# Antibody mutations against a Limosilactobacillus reuteri two-component response regulator

Target sequence: MYNVLVADDHAIVRSGISYLVDLQPNFTVVDGTASGTDTYIRVEQGGIDILIMDLSMPPGENGLITTRRIHDKFPKVKIIILSMHEEQEYINKAMAQCLIF

Starting antibody Fv, numbered sequentially along each chain: VH: DVQLQESGPSLVKPSQTLSLTCSVTGDSFTINRLSWIRKFPGNRLEYMGYVLINGYTDYNPSLKSRISITRDTSKNQYYLDLNSVTTEDTATYYCANTHLDYWGQGTLVTVSA VL: DIVLTQSPATLSVTPGNSVSLSCRASQSVDAKLHWYQQKSHESPRLLIKYVRILESGIPSRFSGSGSGTDFTLSINSVETEDFGMYFCQQSEELPFTFGGGTKLEIK

Predicted structure:
């Protein structure tokens, strides 16, 4: 079972991604976060295999710094990056990647 | 919040099919996977299997030939069928949501001649 | 299947004392280990998810620790409402499995 963390400050986006991911066998969204700080804390607590990360989360915004810290400290966690313009398209791409697994 | 409730007969004869219903109320969008778990006399818990919102199922291999888990989306209900039961299937049966954090109250099913 | 072995089977304690319950897995479950409480005539109640994350509404006297194959549920200053069965559960691989339980009872 691959556990997915969704990091986005928009609750509707988190819910939409959770719906799509949870349709896939062996994948499940186990938590959602709305800030880079909370994302790092949740990854540190363990049990996350895949992070879907929106880089534009306020406050203390720099999702790139958070992404690098997670990559350096938790190299087994796979990170998928979202941007604002690609949120709808990225949901489709993320699901295509999950189906390939 | 999500509420789950099991229903069905409390007594089933050997060789018959055990059929249970899980009724879900509240925010049904949070149930992307519905699981069935049973607890035997002596406090042993067994994960039986699940159904996804799209109808995909995965069953415990120990039950694979006898179990069927289905969903009726119009009624927000989930069903467990266990064929060819024996007295060893006597247990309390639970349904639970995606992450096993919300459970129904459980229903005791006794298999007895 | 991943076998979870809980010990002790029964633990008698005077309220106010602290206890620790053990769960050992037959192979690594990483951090995908969860703890449930079940009182008589009730359904299981999730206490702790992912080794150490307390579920909402669970008192802070409950805590979890461990990794890989060895896990511990600790109850600091046991209260009378804490008596009942405790189960560990793994979500690393299907089928999910449960430990045999530890009964916590009044001494």
């Amino acid at each position: 079972m691959y556990n997915v963390l969704v990091a986005d400050d928009h609750a509707i986006v988190r819910s939409g991604i959770s719906y799509l991911v949870d349709l896939q066998p062996n994948f499940t969204v186990v938590d959602g976060t709305a800030s880079g700080t909370d994302t790092y804390i949740r990854v540190e607590q363990g049990g996350i295999d895949i992070l879907i990360m929106d880089l534009s989360m306020p406050p203390g915004e720099n999702g790139l710094i958070t992404t690098r810290r997670i990559h350096d400290k938790f190299p087994k966690v796979k990170i998928i990056i979202l941007s604002m313009h690609e949120e709808q398209e990225y949901i489709n791409k993320a699901m295509a990647q999950c189906l390939i697994f | 919040d999500v509420q789950l409730q099991e229903s069905g007969p409390s007594l089933v004869k050997p060789s018959q099919t055990l059929s249970l219903t899980c009724s879900v109320t509240g925010d049904s969008f949070t149930i992307n996977r519905l699981s069935w778990i049973r607890k035997f006399p002596g406090n042993r818990l067994e994960y039986m299997g699940y159904v996804l919102i799209n109808g995909y199922t995965d069953y415990n291999p120990s039950l694979k030939s006898r179990i069927s888990i289905t969903r009726d989306t119009s009624k927000n209900q989930y069903y467990l069928d266990l064929n060819s039961v024996t007295t060893e299937d006597t247990a309390t049966y639970y349904c639970a949501n995606t992450h096993l954090d919300y459970w129904g109250q459980g229903t005791l099913v006794t298999v007895s001649a | 299947d991943i076998v979870l072995t809980q010990s002790p089977a029964t633990l008698s304690v005077t309220p106010g004392n602290s206890v620790s319950l053990s769960c050992r897995a037959s192979q690594s479950v990483d951090a995908k280990l969860h703890w449930y409480q079940q009182k008589s005539h009730e359904s299981p109640r999730l206490l702790i998810k992912y080794v150490r994350i307390l579920e909402s509404g669970i008192p802070s006297r409950f805590s979890g620790s461990g990794s890989g194959t060895d896990f511990t549920l600790s109850i600091n200053s046991v209260e009378t409402e804490d008596f009942g069965m405790y189960f560990c559960q793994q979500s690393e691989e299907l089928p999910f499995t449960f430990g045999g339980g530890t009964k916590l009872e009044i001494k």

All structures and binding outcomes here are predictions from modeled target–antibody complexes, not measurements.

## CDR-H2 and CDR-L2

Step 1. The starting design is the first template, meaning the best design so far. What happens with VH Asn54 to Arg and VL Tyr50 to Leu?

Result: The variant is predicted to bind far worse. VL Tyr50 hydrogen-bonds to target Asn3 and lies against Val30 and Gly47, whereas the smaller, nonpolar leucine only grazes them. VH Arg54 still touches target Leu23 but loses asparagine's bond to its backbone. Either mutation could be responsible.

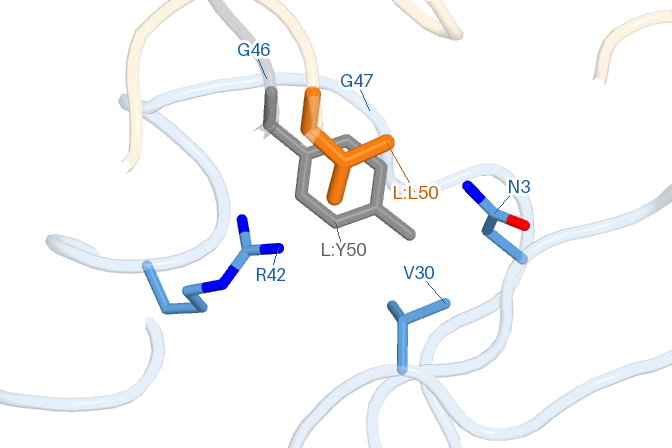
VL Tyr50 to Leu near target Asn3, Val30 and Gly47, with the old side chain gray, the new one orange and target residues blue. Each close-up shows one of several predicted models, with close polar atoms joined by dashes; the description keeps to bonds found in a majority of the models.

Step 2. How does VH Leu52 to Asn fare together with VH Ile53 to Leu?

Result: This pair is predicted to bind better and becomes the template. VH Leu52 hardly reaches the target, but asparagine's amide hydrogen-bonds to the backbone of target Leu23. VH Leu53 keeps the contact with Tyr19 on the same target helix, though not with Leu23. VH Arg33 also gains hydrogen bonds to target Thr28 and the backbones of Asp22 and Phe27. This polar network may explain the gain, though neither mutation is tested alone.

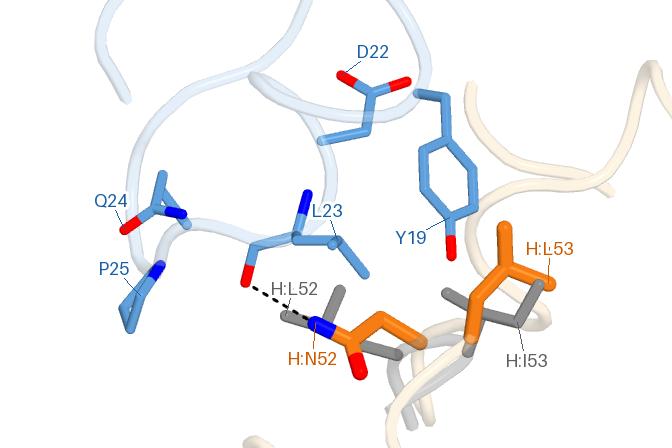
VH Leu52 to Asn and Ile53 to Leu beside target Tyr19, Asp22 and Leu23.

## The loops facing the target's strands and N-terminus

Step 3. What follows from VH Arg33 to Lys with VH Asn54 to Leu?

Result: Predicted binding is about the same, so the template stays. Lysine, in CDR-H1, retains the contact with target Asp22 and the bond to the Phe27 backbone, but drops arginine's other hydrogen bonds. VH Leu54 rests on target Leu23, as asparagine does. Target Met1 gains contact with VH Tyr50 while losing its bonds to VL Lys32 and Glu92, so gains and losses may cancel.

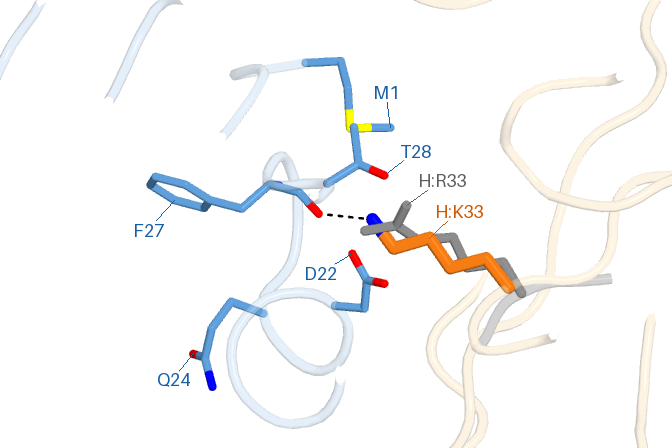
VH Arg33 to Lys among target Asp22, Phe27 and Thr28.

Step 4. What about VH His99 to Asn combined with VL Lys32 to Arg?

Result: The combination is predicted to bind worse. In CDR-H3, histidine lies against target Thr28 and Val30 and bonds to the Val29 backbone, while asparagine only brushes them. In CDR-L1, arginine keeps the salt bridge to target Asp49 but gives up lysine's bond to the Met1 backbone and its contact with Asn3.

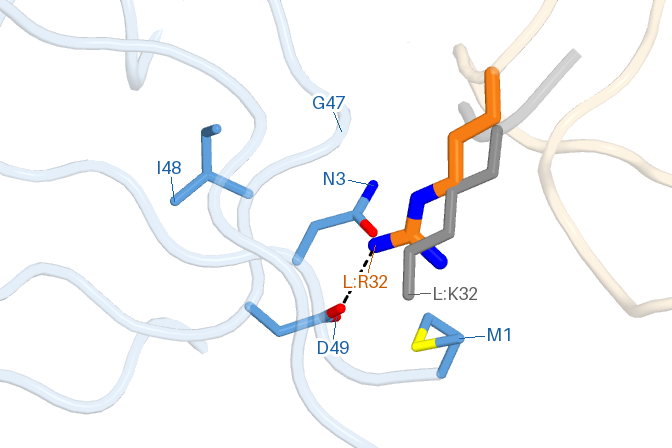
VL Lys32 to Arg near target Met1, Asn3 and Asp49.

Step 5. What does VL Lys32 to Arg do alone?

Result: It too is predicted to bind worse, so it could account for step 4. The same contacts with target Met1 and Asn3 disappear, as does the backbone bond between VL Glu92 and Met1. Arginine preserves the charge, but its broader tip seems to disturb this template's hold on the target's N-terminus.

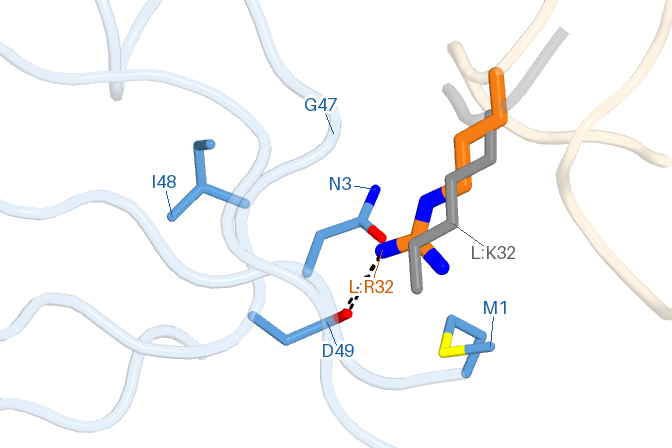
VL Lys32 to Arg with target Met1, Asn3, Gly47 and Asp49.

Step 6. How do VH Arg33 to Ser, VH Asn54 to Leu and VL Leu94 to Lys perform together?

Result: The model predicts far worse binding. Serine makes no lasting contact, abandoning target Asp22, Phe27 and Thr28. VH Leu54 still meets target Leu23, and VL Lys94 stays on target Met1 while adding a hydrogen bond to Asn26. The short serine is the likeliest cause, although it is not isolated.

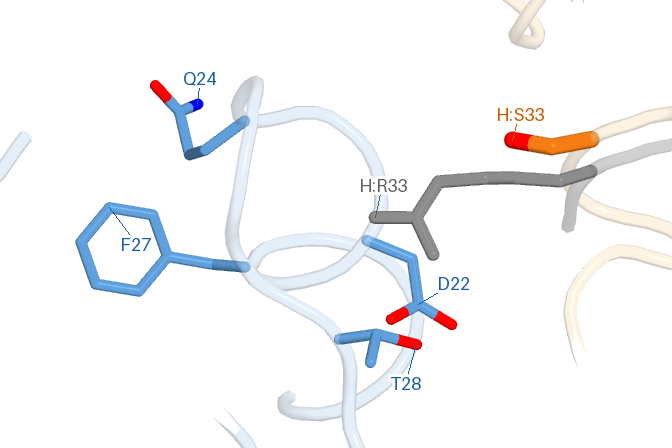
VH Arg33 to Ser facing target Asp22, Phe27 and Thr28.

Step 7. What is the effect of VH His99 to Asn by itself?

Result: Predicted binding hardly changes, and the template stays. Asparagine keeps the bond to the backbone of target Val29 and trades histidine's packing for a hydrogen bond to Thr28, which loses its bond to VH Arg33. The ring appears dispensable.

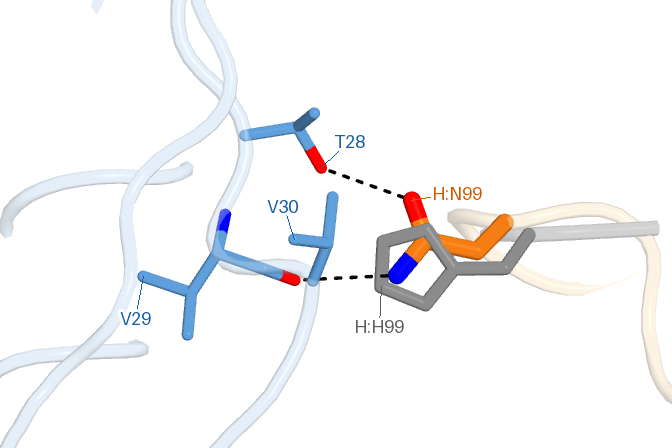
VH His99 to Asn beside target Thr28, Val29 and Val30.

Step 8. In CDR-L3, what comes of VL Glu92 to Phe?

Result: Phenylalanine is predicted to bind worse. Both residues bond to target Met1 backbone to backbone, so the contacts do not explain the drop. Placing a hydrophobic ring where it finds no target partner may be unfavorable.

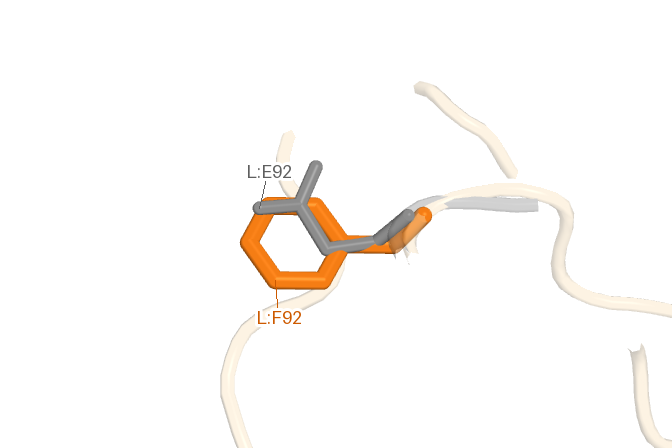
VL Glu92 to Phe, with no target residue close enough to be drawn.

## The target's helices and the loop around Gly47

Step 9. How does VH Asn54 to Phe compare with the template?

Result: It is predicted to bind far worse. The ring touches target Leu23 just as asparagine does, leaving no obvious lost contact. A large, rigid side chain may fit poorly at this helix end, where leucine seems tolerated in step 3.

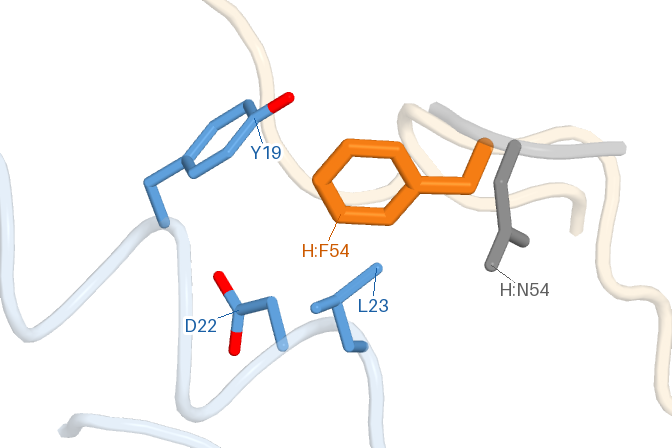
VH Asn54 to Phe near target Tyr19, Asp22 and Leu23.

Step 10. What happens with VL Ala31 to Tyr and VL Tyr50 to Asp?

Result: Far worse binding is predicted. VL Tyr31 touches target Gly46 as alanine does. VL Asp50 forms a salt bridge with target Arg42 but surrenders Asn3, Val30 and Gly47, and VL Lys32 also loses Gly47. The charge pair probably cannot replace the tyrosine's broad coverage, though VL Tyr31 may contribute to the drop.

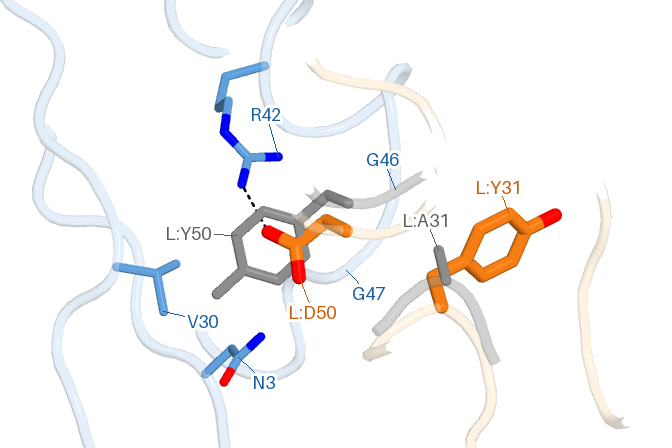
VL Tyr50 to Asp and Ala31 to Tyr around target Asn3, Arg42 and Gly46.

Step 11. What does VL Lys32 to Tyr do?

Result: This variant is predicted to bind far worse. Its complex cannot be modeled reliably, so its contacts are unknown. Tyrosine cannot form the salt bridge to target Asp49 that lysine and arginine both make, suggesting that positive charge matters here.

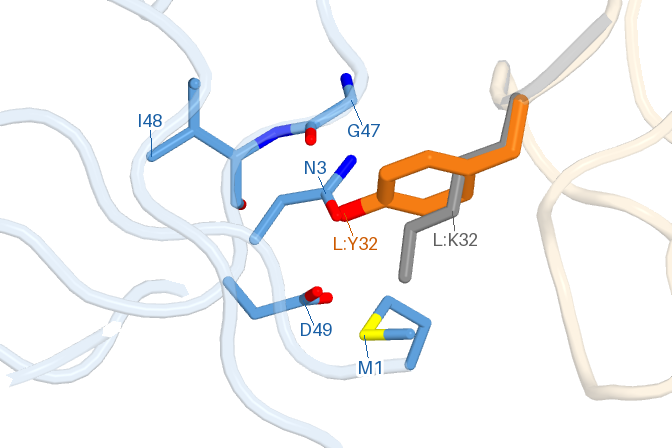
VL Lys32 to Tyr, overlaid on the template's pose, near target Met1, Asn3 and Asp49.

Step 12. How do VH Leu53 to Arg, VL Lys32 to Arg and VL Tyr50 to Asp fare?

Result: The trio is predicted to bind far worse, with no dependable placement on the target. It replaces the leucine on target Tyr19, the lysine bonded to Met1 and the tyrosine spanning Asn3, Val30 and Gly47. The effects cannot be separated.

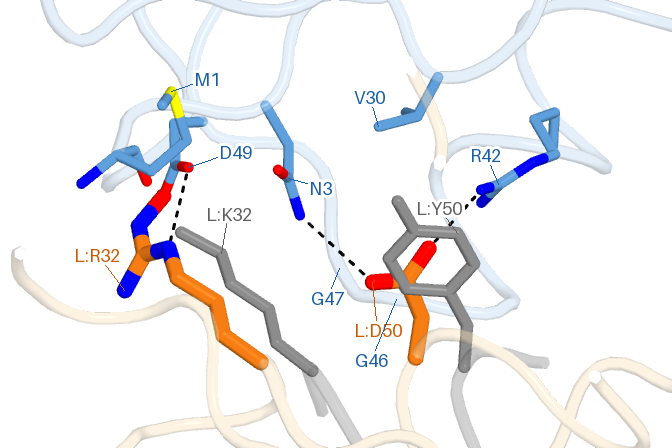
VL Tyr50 to Asp and Lys32 to Arg near target Asn3, Arg42 and Asp49.

## CDR-H3, CDR-H1 and CDR-L1

Step 13. What follows from VH His99 to Leu?

Result: The prediction is essentially unchanged, and the template stays. Leucine rests on target Val30 without the Thr28 contact or the Val29 backbone bond. With step 7, this suggests that either hydrophobic packing or hydrogen bonding serves here.

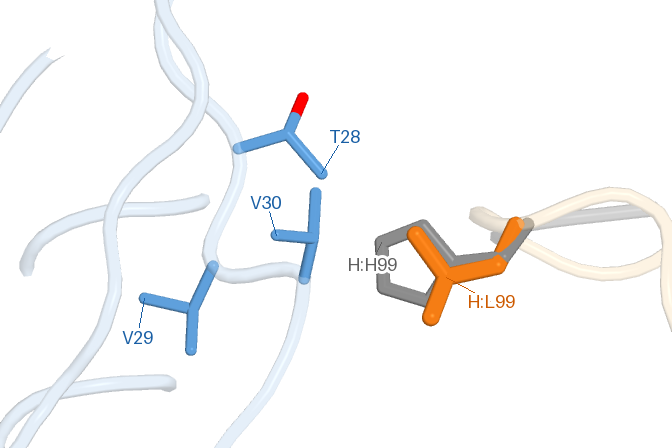
VH His99 to Leu beside target Thr28, Val29 and Val30.

Step 14. What does VH Arg33 to Lys do on its own?

Result: Lysine is predicted to bind better and is carried forward. It hydrogen-bonds to the backbones of target Asp22, Gln24 and Phe27 and lies against Asp22 and Thr28. Its compact charged tip plausibly suits this cluster of carbonyls. VH Asn54 bonds to the target Leu23 backbone, which leucine's side chain cannot do, perhaps explaining why step 3 shows no gain. As in that step, target Met1 gains VH Tyr50 and loses its bonds to VL Lys32 and Glu92; VL Lys32 also leaves target Asn3.

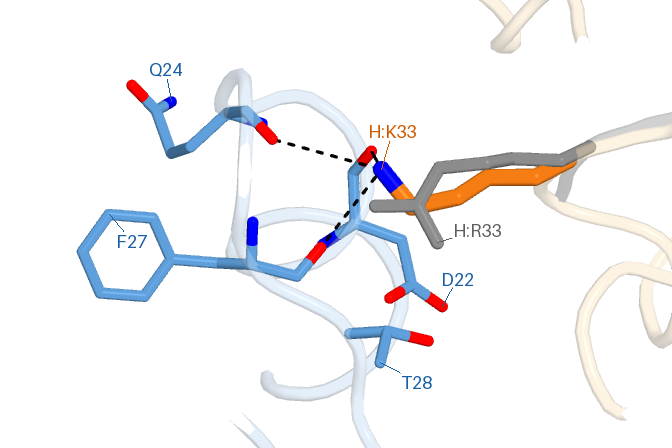
VH Arg33 to Lys among target Asp22, Gln24, Phe27 and Thr28.

Step 15. What comes of VH Thr98 to Met, VH His99 to Asn and VL Lys32 to Arg?

Result: Together they are predicted to bind better, and all enter the template. VH Met98, like threonine, only skims target Met1 and Thr28. VH Asn99 keeps the target Val29 backbone bond but not histidine's packing. VL Arg32 preserves the contacts with target Gly47 and Asp49. Framework residue VL Lys49 gains a salt bridge to target Asp31, while VH Lys33 loses its Asp22 bond and Thr28 contact.

No single mutation earns the credit. Arginine may cost less than in step 5 because this template already lacks the contacts with target Met1 and Asn3 that it disrupted.

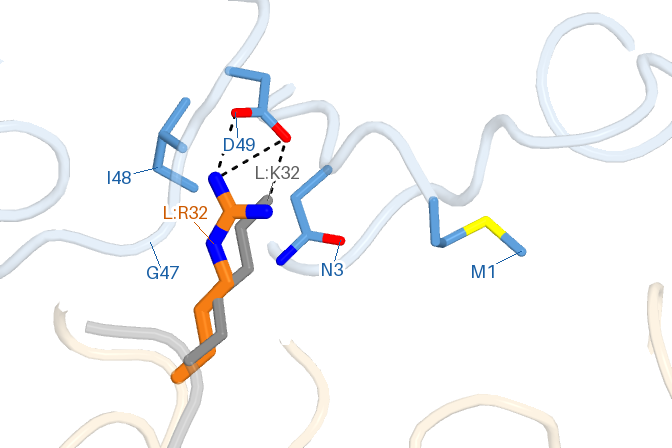
VL Lys32 to Arg beside target Gly47 and Asp49.

## CDR-H2 and its neighbors, with CDR-L2

Step 16. How do VH Ile31 to Val and VH Asn54 to Leu perform?

Result: The pair is predicted to bind about as well as the template, which stays. Neither residue at VH 31 steadily touches the target. Leucine sits against target Leu23, which asparagine now only grazes, yet the closer contact brings no evident benefit.

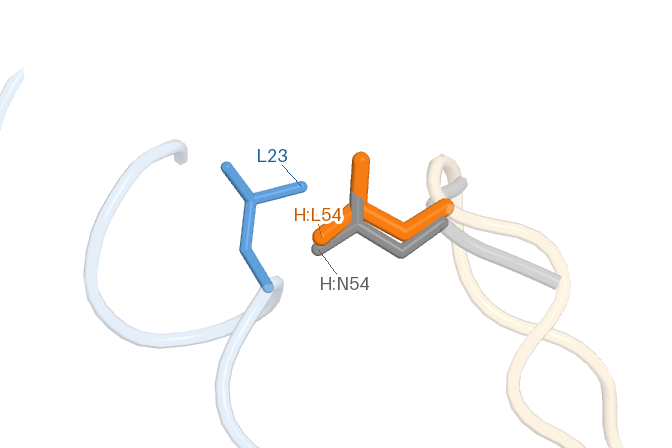
VH Asn54 to Leu next to target Leu23.

Step 17. What about VH Asn54 to Met with VL Tyr50 to Asn?

Result: Binding is predicted to be far worse. Methionine settles against target Leu23. VL Asn50 hydrogen-bonds to target Arg42 but loses tyrosine's bond to Asn3 and its packing on Val30, Arg42 and Gly47. As in steps 1 and 10, the missing ring is the likelier cause.

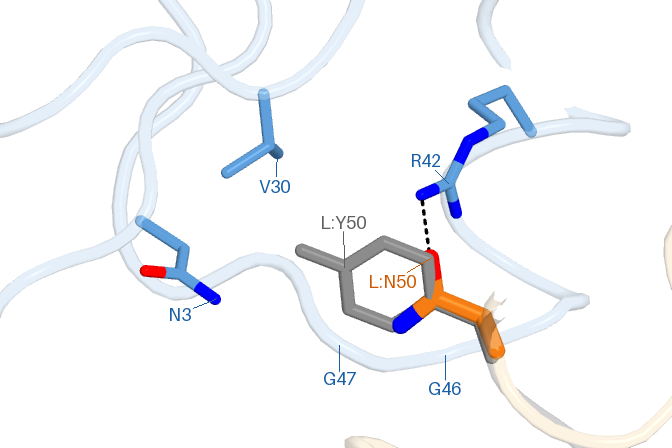
VL Tyr50 to Asn near target Asn3, Val30, Arg42 and Gly47.

Step 18. What happens with VH Tyr50 to Trp and VL Tyr50 to Arg?

Result: This variant is predicted to bind far worse, and its pose is too uncertain to read contacts from. Tryptophan might crowd target Met1, which VH Tyr50 touches. Arginine removes the VL ring and could repel target Arg42.

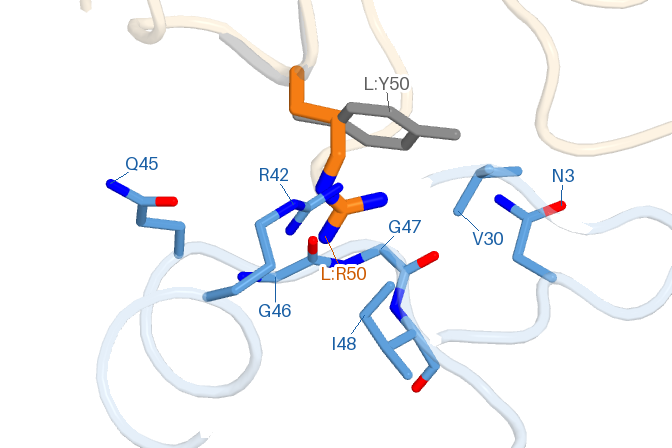
VL Tyr50 to Arg, overlaid on the template's pose, near target Asn3, Val30 and Arg42.

## What this target wants

The best design is the template from step 15, confidently modeled and predicted to bind far better than the start. It carries VH Lys33, Asn52, Leu53, Met98 and Asn99, plus VL Arg32.

Its sequence: VH: DVQLQESGPSLVKPSQTLSLTCSVTGDSFTINKLSWIRKFPGNRLEYMGYVNLNGYTDYNPSLKSRISITRDTSKNQYYLDLNSVTTEDTATYYCANMNLDYWGQGTLVTVSA VL: DIVLTQSPATLSVTPGNSVSLSCRASQSVDARLHWYQQKSHESPRLLIKYVRILESGIPSRFSGSGSGTDFTLSINSVETEDFGMYFCQQSEELPFTFGGGTKLEIK

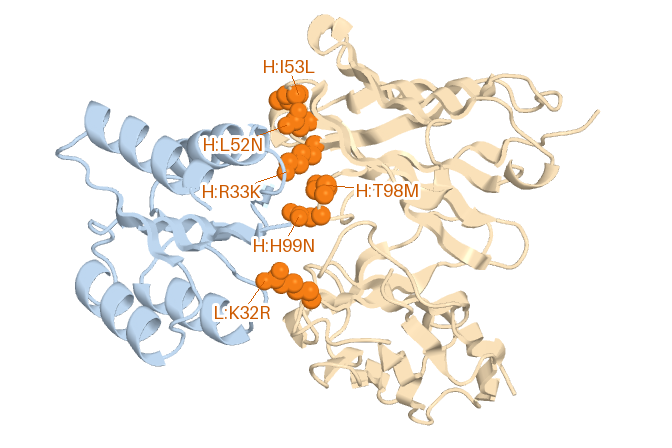
The whole final complex, with the target pale blue, the binder pale orange and side chains that differ from the start as orange spheres.

On the heavy chain, the predictions favor hydrogen-bond donors for the target's exposed backbone: lysine at VH 33 for Phe27 and asparagine at VH 52 for Leu23. VH Asn32 bonds to target Asp22, while VH Leu53, Tyr56 and Tyr50 cover target Tyr19 and Leu23, Pro25, and Met1, respectively. VH 99 accepts histidine, asparagine or leucine.

On the light chain, they favor tyrosine at VL 50, whose ring and hydroxyl span target Asn3, Val30, Arg42 and Gly47. Every variant replacing it is predicted to bind far worse, although each carries other mutations too. Positive charges at VL 32 and VL 49 pair with target Asp49 and Asp31, and the choice of lysine or arginine at VL 32 appears to depend on the surrounding design.

The predictions argue against phenylalanine at VH 54 or VL 92, tyrosine at VL 32 and, less certainly, a short side chain at VH 33.